The surface this nanobody covers on its target, a VapC family toxin of a type II toxin-antitoxin system from Alphaproteobacteria, is part helix and part loop. The helices offer a largely nonpolar patch bordered by charges, while the loops present acidic and basic side chains and some exposed backbone. All structures and binding effects described here come from computation, and none has been observed experimentally.

The target sequence is: MYFDGTTLITLLADPDRAAAALVGAHRRFTSPLAVIEVLAARPDAGVTEFLDAQGIELRDMPPAHRLVEFAQAEGGADVGRLLHGACAAYYEAEVFVLPPQV

The starting nanobody is: QVQLQESGGGLVAAGGSLRLSCAASGNSLRRYRMGWYRQAPGKERELVASINNDGDANYADSVKGRFTISRDNAKNTVYLAMASLKPEDTAVYYCAARAFWQIVDPELGEEYYQYWGQGTQVTVSS

The predicted pose of the binder on its target:
């Protein structure tokens, strides 16, 4: 499962929801882009401690040619969605979607 | 672009077994969640099972314990093993694929699956 910045921000804000939502999520990854998005929104967030506690591996961004190839193929999305999509495609990891509360 | 072709449908007696196959071409399935849907006459199309690349599978309650979804990435193929078949399992069965980077909105349902097969008929006689 690949975790984008919006998801990490939400999980950081609600640790009990995080623990429940991640049950059964296999191979947990995120990227420097997602970490930067968290820190842009919450500069004092303990993102590194959170990733370690949840077993979420921080991996490198894909090689530049793979980002360009993905954007050429997928197009029509905003830059953030394209970059997260490229991470998911490169690592062969499905984007994690947090279930709605209630 | 992914093209999907179902096979293995047919007529089977109640309590019998059947194995559906979905062969993909045009792209590797390694980056796709694969699903099986079915549509009975006069009913809405419904999710039967889905599976990602890590083997995380989901099942409809009506088939849980009787049906098994699996995938063979080397053969670019997805399977649905159906056991203890009932007359209410009679439907056209569709294979579907969704890219791993596709954001899922729970309210959009089937619109998340980008590619669909033509369907294969399964008929369970009493």
């Amino acid at each position: 499962m690949y975790f984008d910045g919006t998801t990490l921000i939400t999980l950081l804000a609600d640790p009990d929801r995080a623990a429940a939502a991640l049950v059964g999520a296999h191979r947990r990854f995120t990227s420097p882009l997602a970490v930067i998005e968290v820190l842009a929104a919450r500069p004092d967030a303990g993102v590194t401690e959170f990733l370690d506690a949840q077993g979420i591996e921080l991996r490198d961004m894909p090689p530049a040619h793979r980002l360009v190839e993905f954007a050429q193929a997928e197009g029509g999305a905003d830059v953030g969605r394209l970059l997260h999509g490229a991470c998911a495609a490169y690592y062969e990891a499905e984007v994690f979607v947090l279930p709605p509360q209630v | 672009q992914v093209q999907l072709q179902e096979s293995g449908g047919g007529l089977v007696a109640a309590g019998g077994s059947l194995r559906l196959s979905c062969a993909a071409s045009g792209n590797s399935l390694r980056r796709y969640r694969m699903g099986w849907y079915r549509q009975a006459p006069g009913k809405e199309r419904e999710l039967v099972a889905s599976i990602n690349n890590d083997g995380d599978a989901n099942y409809a309650d009506s088939v849980k314990g009787r049906f098994t979804i699996s995938r063979d990435n080397a053969k670019n193929t997805v399977y649905l093993a159906m056991a203890s078949l009932k007359p209410e399992d009679t439907a056209v069965y569709y294979c579907a694929a969704r890219a791993f980077w596709q954001i899922v909105d729970p309210e959009l349902g089937e619109e998340y699956y980008q590619y669909w097969g033509q369907g294969t008929q399964v008929t369970v006689s009493s």

Numbering runs sequentially along each chain, with no antibody scheme applied. At the start, the binder's CDR1 lies against the target's A89 and E92, and CDR2 reaches H26, R27 and E94. CDR3 runs along the target's E92 to V95 and sets a tryptophan against the helices. This design is the first lead, and each round mutates whichever is the current lead.

The first round changes R to Y at position 30, in CDR1, and the result is a large predicted loss. The binder's R30 lies against the target's E92, a natural neighbour for a flexible, positive side chain. A rigid, neutral ring may suit that spot poorly, but the variant cannot be placed reliably, so its contacts are unknown.

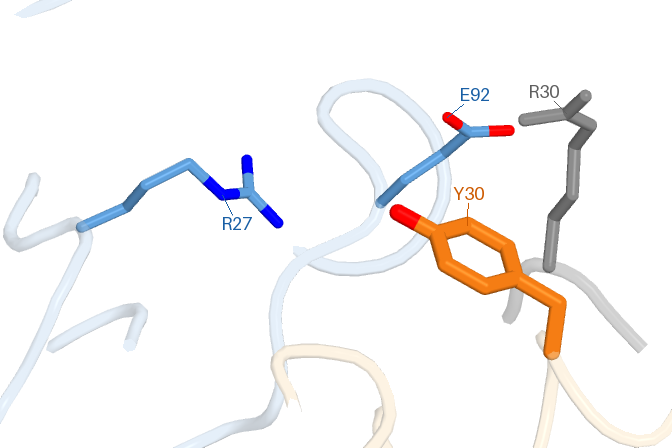
R to Y at position 30 near the target's R27 and E92, with the old side chain in gray, the new one in orange and target residues in blue. The close-ups each come from a single predicted structure, whose polar contacts are dashed; the description keeps to bonds found in a majority of the models.

With N to P at position 52, in CDR2, the modelled interaction gets weaker. The asparagine donates a hydrogen bond to the target's E94. Proline has no donor and also restricts the backbone, and either could matter, though the variant has no trustworthy pose to inspect.

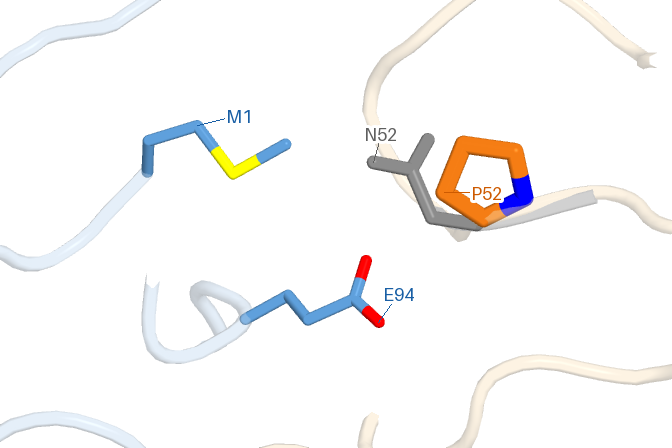
N to P at position 52, with the target's M1 and E94.

Round three pairs two CDR3 mutations, F to M at position 100 and I to P at position 103, and predicted affinity is higher. M100 gives up the phenylalanine's contact with the target's E92 but still rests on A93 and E94 and keeps the main-chain hydrogen bond to V95. P103 meets the target's R81, whereas the isoleucine touched V95. Elsewhere, the binder's W101 loses its hydrogen bond to E74, and its R33 packs less closely with E94. A flexible methionine and a loop-stiffening proline may seat CDR3 better, but their effects cannot be separated. Both are carried forward.

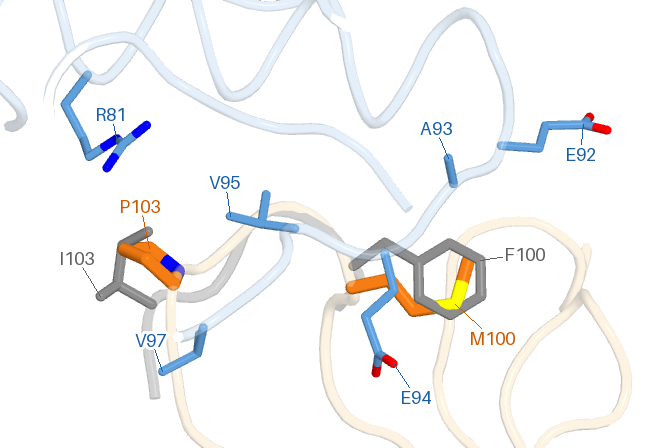
F to M at position 100 and I to P at position 103, with the target's R81, E92 to V95, and V97.

Next come R to H at position 30 and W to R at position 101, and the predicted effect is strongly negative. In the current lead, R30 forms a salt bridge with the target's E92, and W101 in CDR3 covers the target's F70, E74, G85 and A89. Glycine and alanine leave room on a helix for a broad ring, which arginine would replace poorly, and histidine is shorter than arginine and mostly neutral. Either mutation could be responsible, and the binding mode is left uncertain.

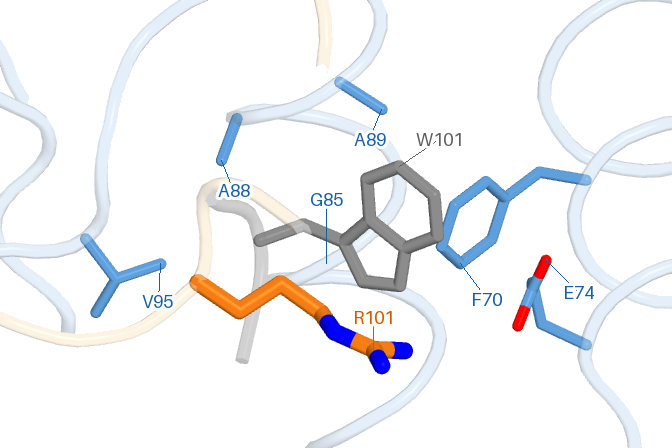
W to R at position 101, with the variant laid onto the earlier design's pose beside the target's F70, E74, G85, A88, A89 and V95.

Changing G to E at position 55, in CDR2, leaves predicted affinity about where it was. Neither residue makes a lasting contact with the target, so the added charge has no obvious partner. The lead keeps its glycine.

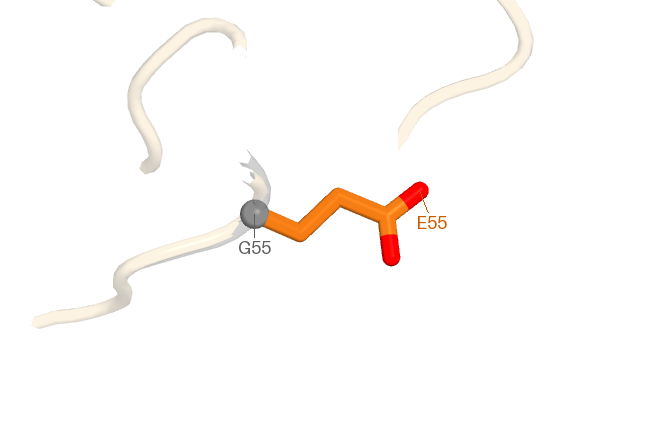
G to E at position 55, with no target residue close enough to draw.

Round six, Q to R at position 102 in CDR3, brings a predicted gain. The glutamine only brushes the target's V95, whereas the arginine forms a salt bridge with E74, and the neighbouring W101 recovers its hydrogen bond to that same glutamate. A long, positive side chain appears well matched to this acidic edge of the helical patch. R102 joins the lead.

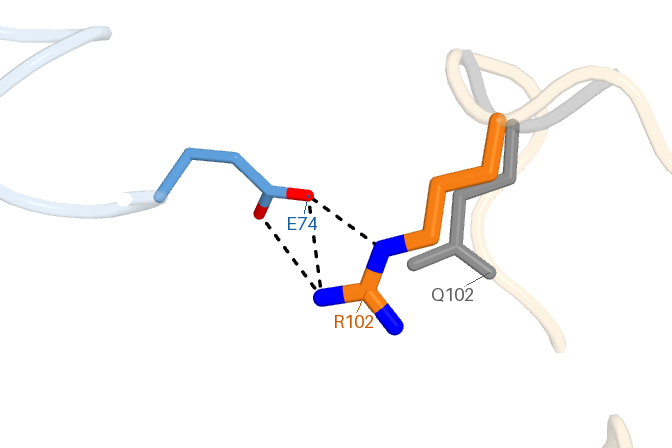
Q to R at position 102, with the target's E74.

The same position then goes from R to P, and the modelled interaction gets much weaker. The salt bridge to the target's E74 disappears, and the proline merely grazes R81. The binder's R31 also lets go of A89 and E92, while its D54 and D56 pick up contacts around the target's M1 and H26. This suggests that proline, besides removing the charge, shifts how the whole nanobody sits.

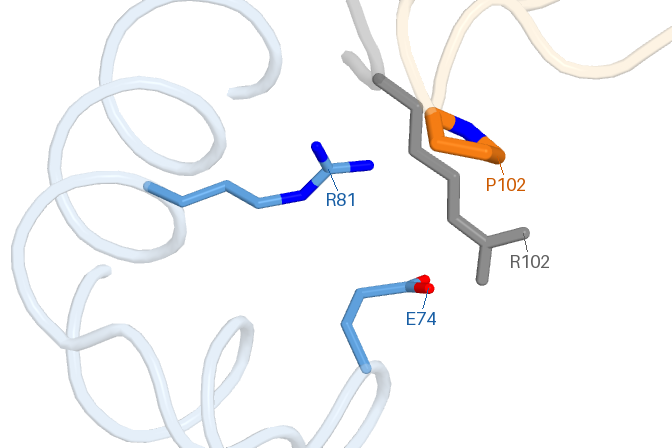
R to P at position 102, with the target's E74 and R81.

In round eight, D to N at position 54 in CDR2 produces a large predicted loss. The aspartate forms a salt bridge with the target's R27. Asparagine is almost the same size and shape but neutral, so the charge is probably what counts, although the variant's placement is too uncertain to confirm this.

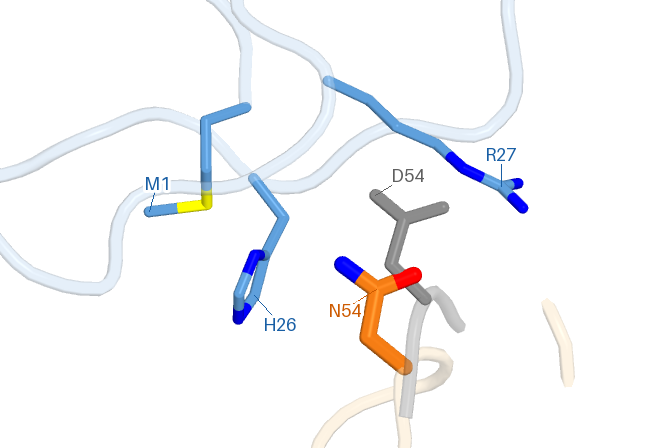
D to N at position 54, with the target's M1, H26 and R27.

Round nine combines N to I at position 53, R to Y at position 98 and P to I at position 103, and predicted affinity is far lower. In the current lead, N53 in CDR2 hydrogen bonds to the backbone of the target's E92, while in CDR3, R98 pairs with E94 and P103 leans on R81. Isoleucine's side chain cannot hydrogen bond, and tyrosine lacks the positive charge. With no dependable pose, the loss cannot be assigned to any one mutation.

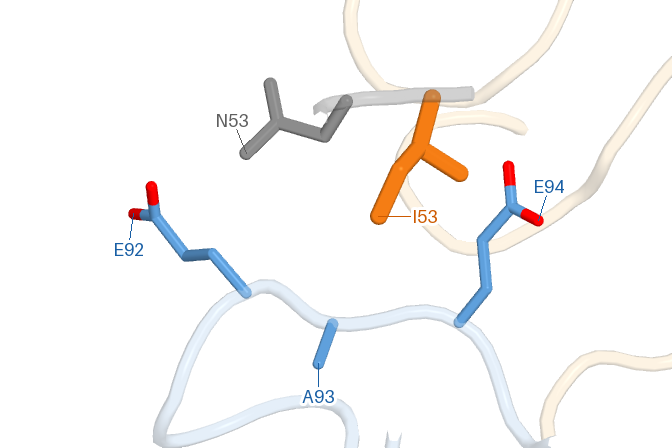
N to I at position 53, with the target's E92, A93 and E94.

For D to T at position 56 together with M to Y at position 100, the predicted effect is again strongly negative. D56 in CDR2 only skims the target's M1, G24 and H26, while M100 is seated against A93 and E94. Tyrosine might disturb the adjacent backbone bond to V95, but the similarly sized phenylalanine kept that bond, so bulk alone is a doubtful explanation. The threonine may contribute too, and the complex is too poorly defined to tell.

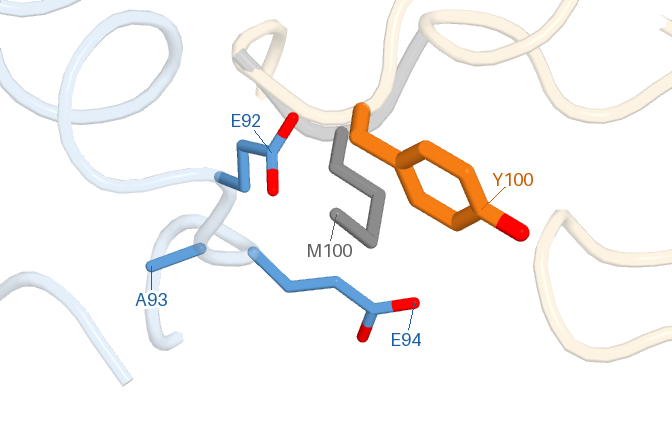
M to Y at position 100, with the target's E92, A93 and E94.

Round eleven introduces G to E at position 55, P to D at position 106 and L to R at position 108, and the modelled interaction gets stronger. None of these positions holds a persistent contact in either the lead or the variant. The binder's R30 even loses its salt bridge to E92, and its N52 packs less against E94, so the contacts do not explain the gain. E55 made little difference alone, which hints at the two CDR3 mutations, perhaps acting through loop shape. All three are kept.

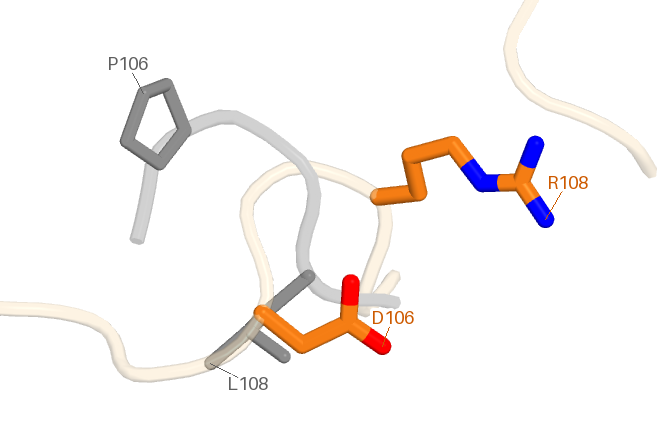
P to D at position 106 and L to R at position 108, with the old binder laid onto the new pose and no target residue near enough to draw.

Changing R to Y at position 102 gives a predicted loss. The tyrosine hydrogen bonds to the target's E74 and lies against R81, and the binder's P103 now touches V95. These new contacts apparently do not make up for the salt bridge, in keeping with arginine also outdoing glutamine and proline here.

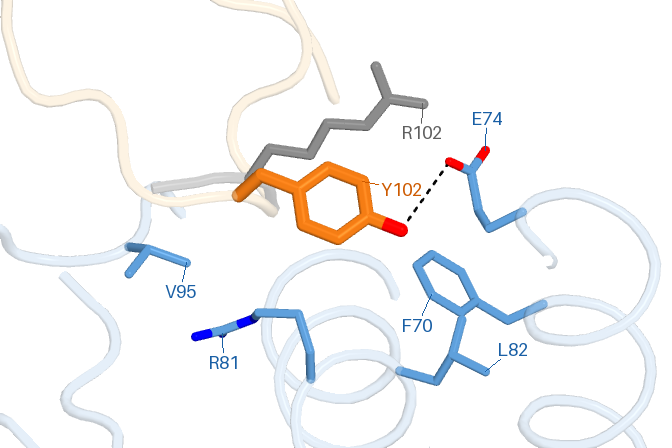
R to Y at position 102, with the target's F70, E74, R81, L82 and V95.

The next round makes R to K at position 31, M to V at position 34 and E to A at position 110, with no appreciable predicted change. In CDR1, K31 keeps the arginine's contacts with the target's A89 and E92 and its awkward proximity to the positive R66, but drops the hydrogen bond to the A89 backbone. The binder's D56 settles against H26, and positions 34 and 110 stay clear of the target. The lead is unchanged.

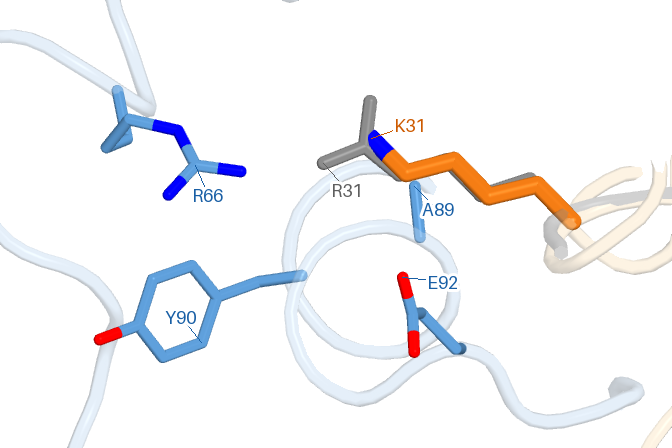
R to K at position 31, with the target's R66, A89, Y90 and E92.

With M to L at position 100 and E to V at position 107, both in CDR3, predicted affinity is much lower. Leucine reproduces the methionine's contacts with the target's A93, E94 and V95, and position 107 does not engage the target in either form. Further off, the binder's R31 loses A89 and E92 as its R33 moves closer to E94. The branched leucine or the lost charge might reposition the loops, but the local contacts do not account for so large an effect.

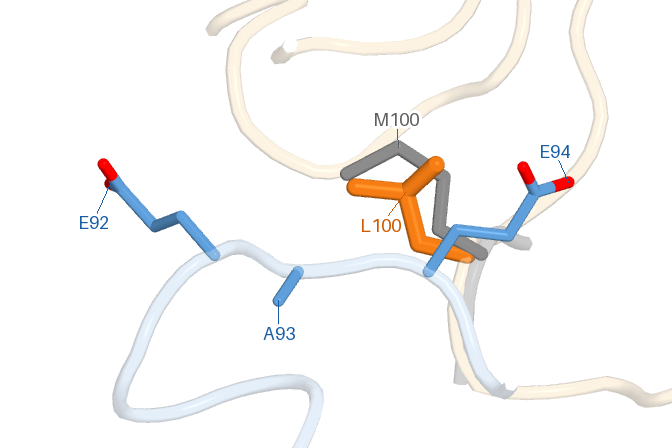
M to L at position 100, with the target's E92, A93 and E94.

Taken alone, E to A at position 110 is essentially neutral in the prediction. This part of CDR3 has no regular contact with the target before or after, and the glutamate stays in the lead.

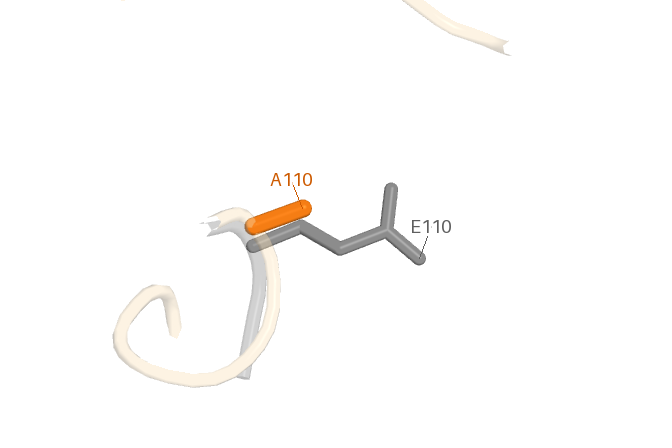
E to A at position 110, with no target residue in range.

Round sixteen combines M to V at position 34 in CDR1 with A to L at position 99 in CDR3, and the modelled interaction gets weaker. Neither position directly engages the target, yet the interface rearranges. The binder's R30, R33 and N52 gain contacts with E92 or E94, while its R31 leaves A89 and E92 and its W101 no longer packs against E74. Because V34 was part of a neutral combination earlier, the bulkier L99 is the likelier cause, though it is not tested alone.

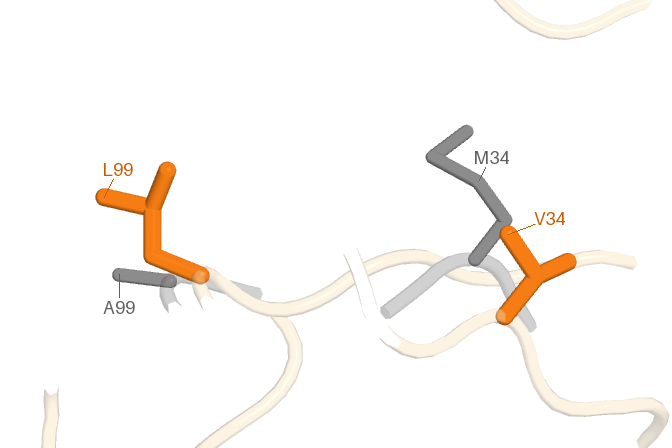
M to V at position 34 and A to L at position 99, with no target residue close enough to draw.

The best design overall is the one from round eleven, which differs from the start in carrying E55, M100, R102, P103, D106 and R108. Its predicted affinity is far higher than the starting nanobody's, and its modelled interface is of moderate confidence.

The final sequence is: QVQLQESGGGLVAAGGSLRLSCAASGNSLRRYRMGWYRQAPGKERELVASINNDEDANYADSVKGRFTISRDNAKNTVYLAMASLKPEDTAVYYCAARAMWRPVDDERGEEYYQYWGQGTQVTVSS

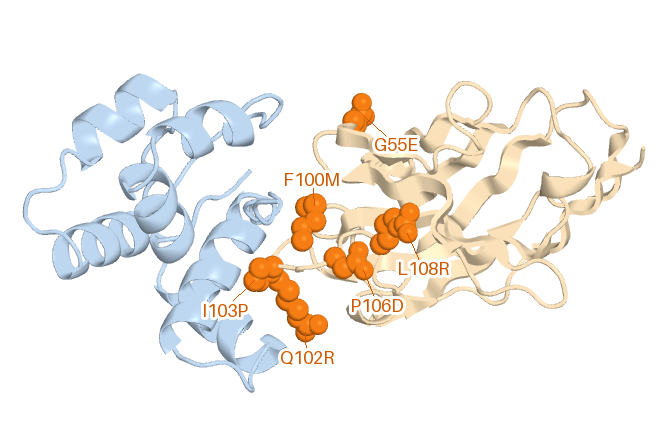
The whole final complex, with the target in pale blue, the binder in pale orange and side chains that differ from the start as orange spheres.

The predictions favor a binder that answers this target's charges around a compact, largely nonpolar centre. That centre is W101, spread over the target's F70, G85 and A89, with M100 beside it and a main-chain bond to V95, though neither residue is tested by a single mutation. The clearest preferences are arginine at binder position 102 for the target's E74, aspartate at 54 for R27, and arginine at 30 beside E92. The binder's R33, N52 and R98 converge on E94, and its N53 bonds to the E92 backbone, so these positions appear to need positive or hydrogen-bonding side chains. Position 31 seems to accept arginine or lysine, and variants in which it loses contact with A89 are all predicted to bind less well.

The predictions argue against removing the charge at 30, 54 or 102, and against proline at 52 or 102, although proline at 103 is part of a favored pair. Positions 55 and 110 look tolerant, but other changes away from the contact surface, especially in CDR3, deserve care because they accompany both predicted gains and losses.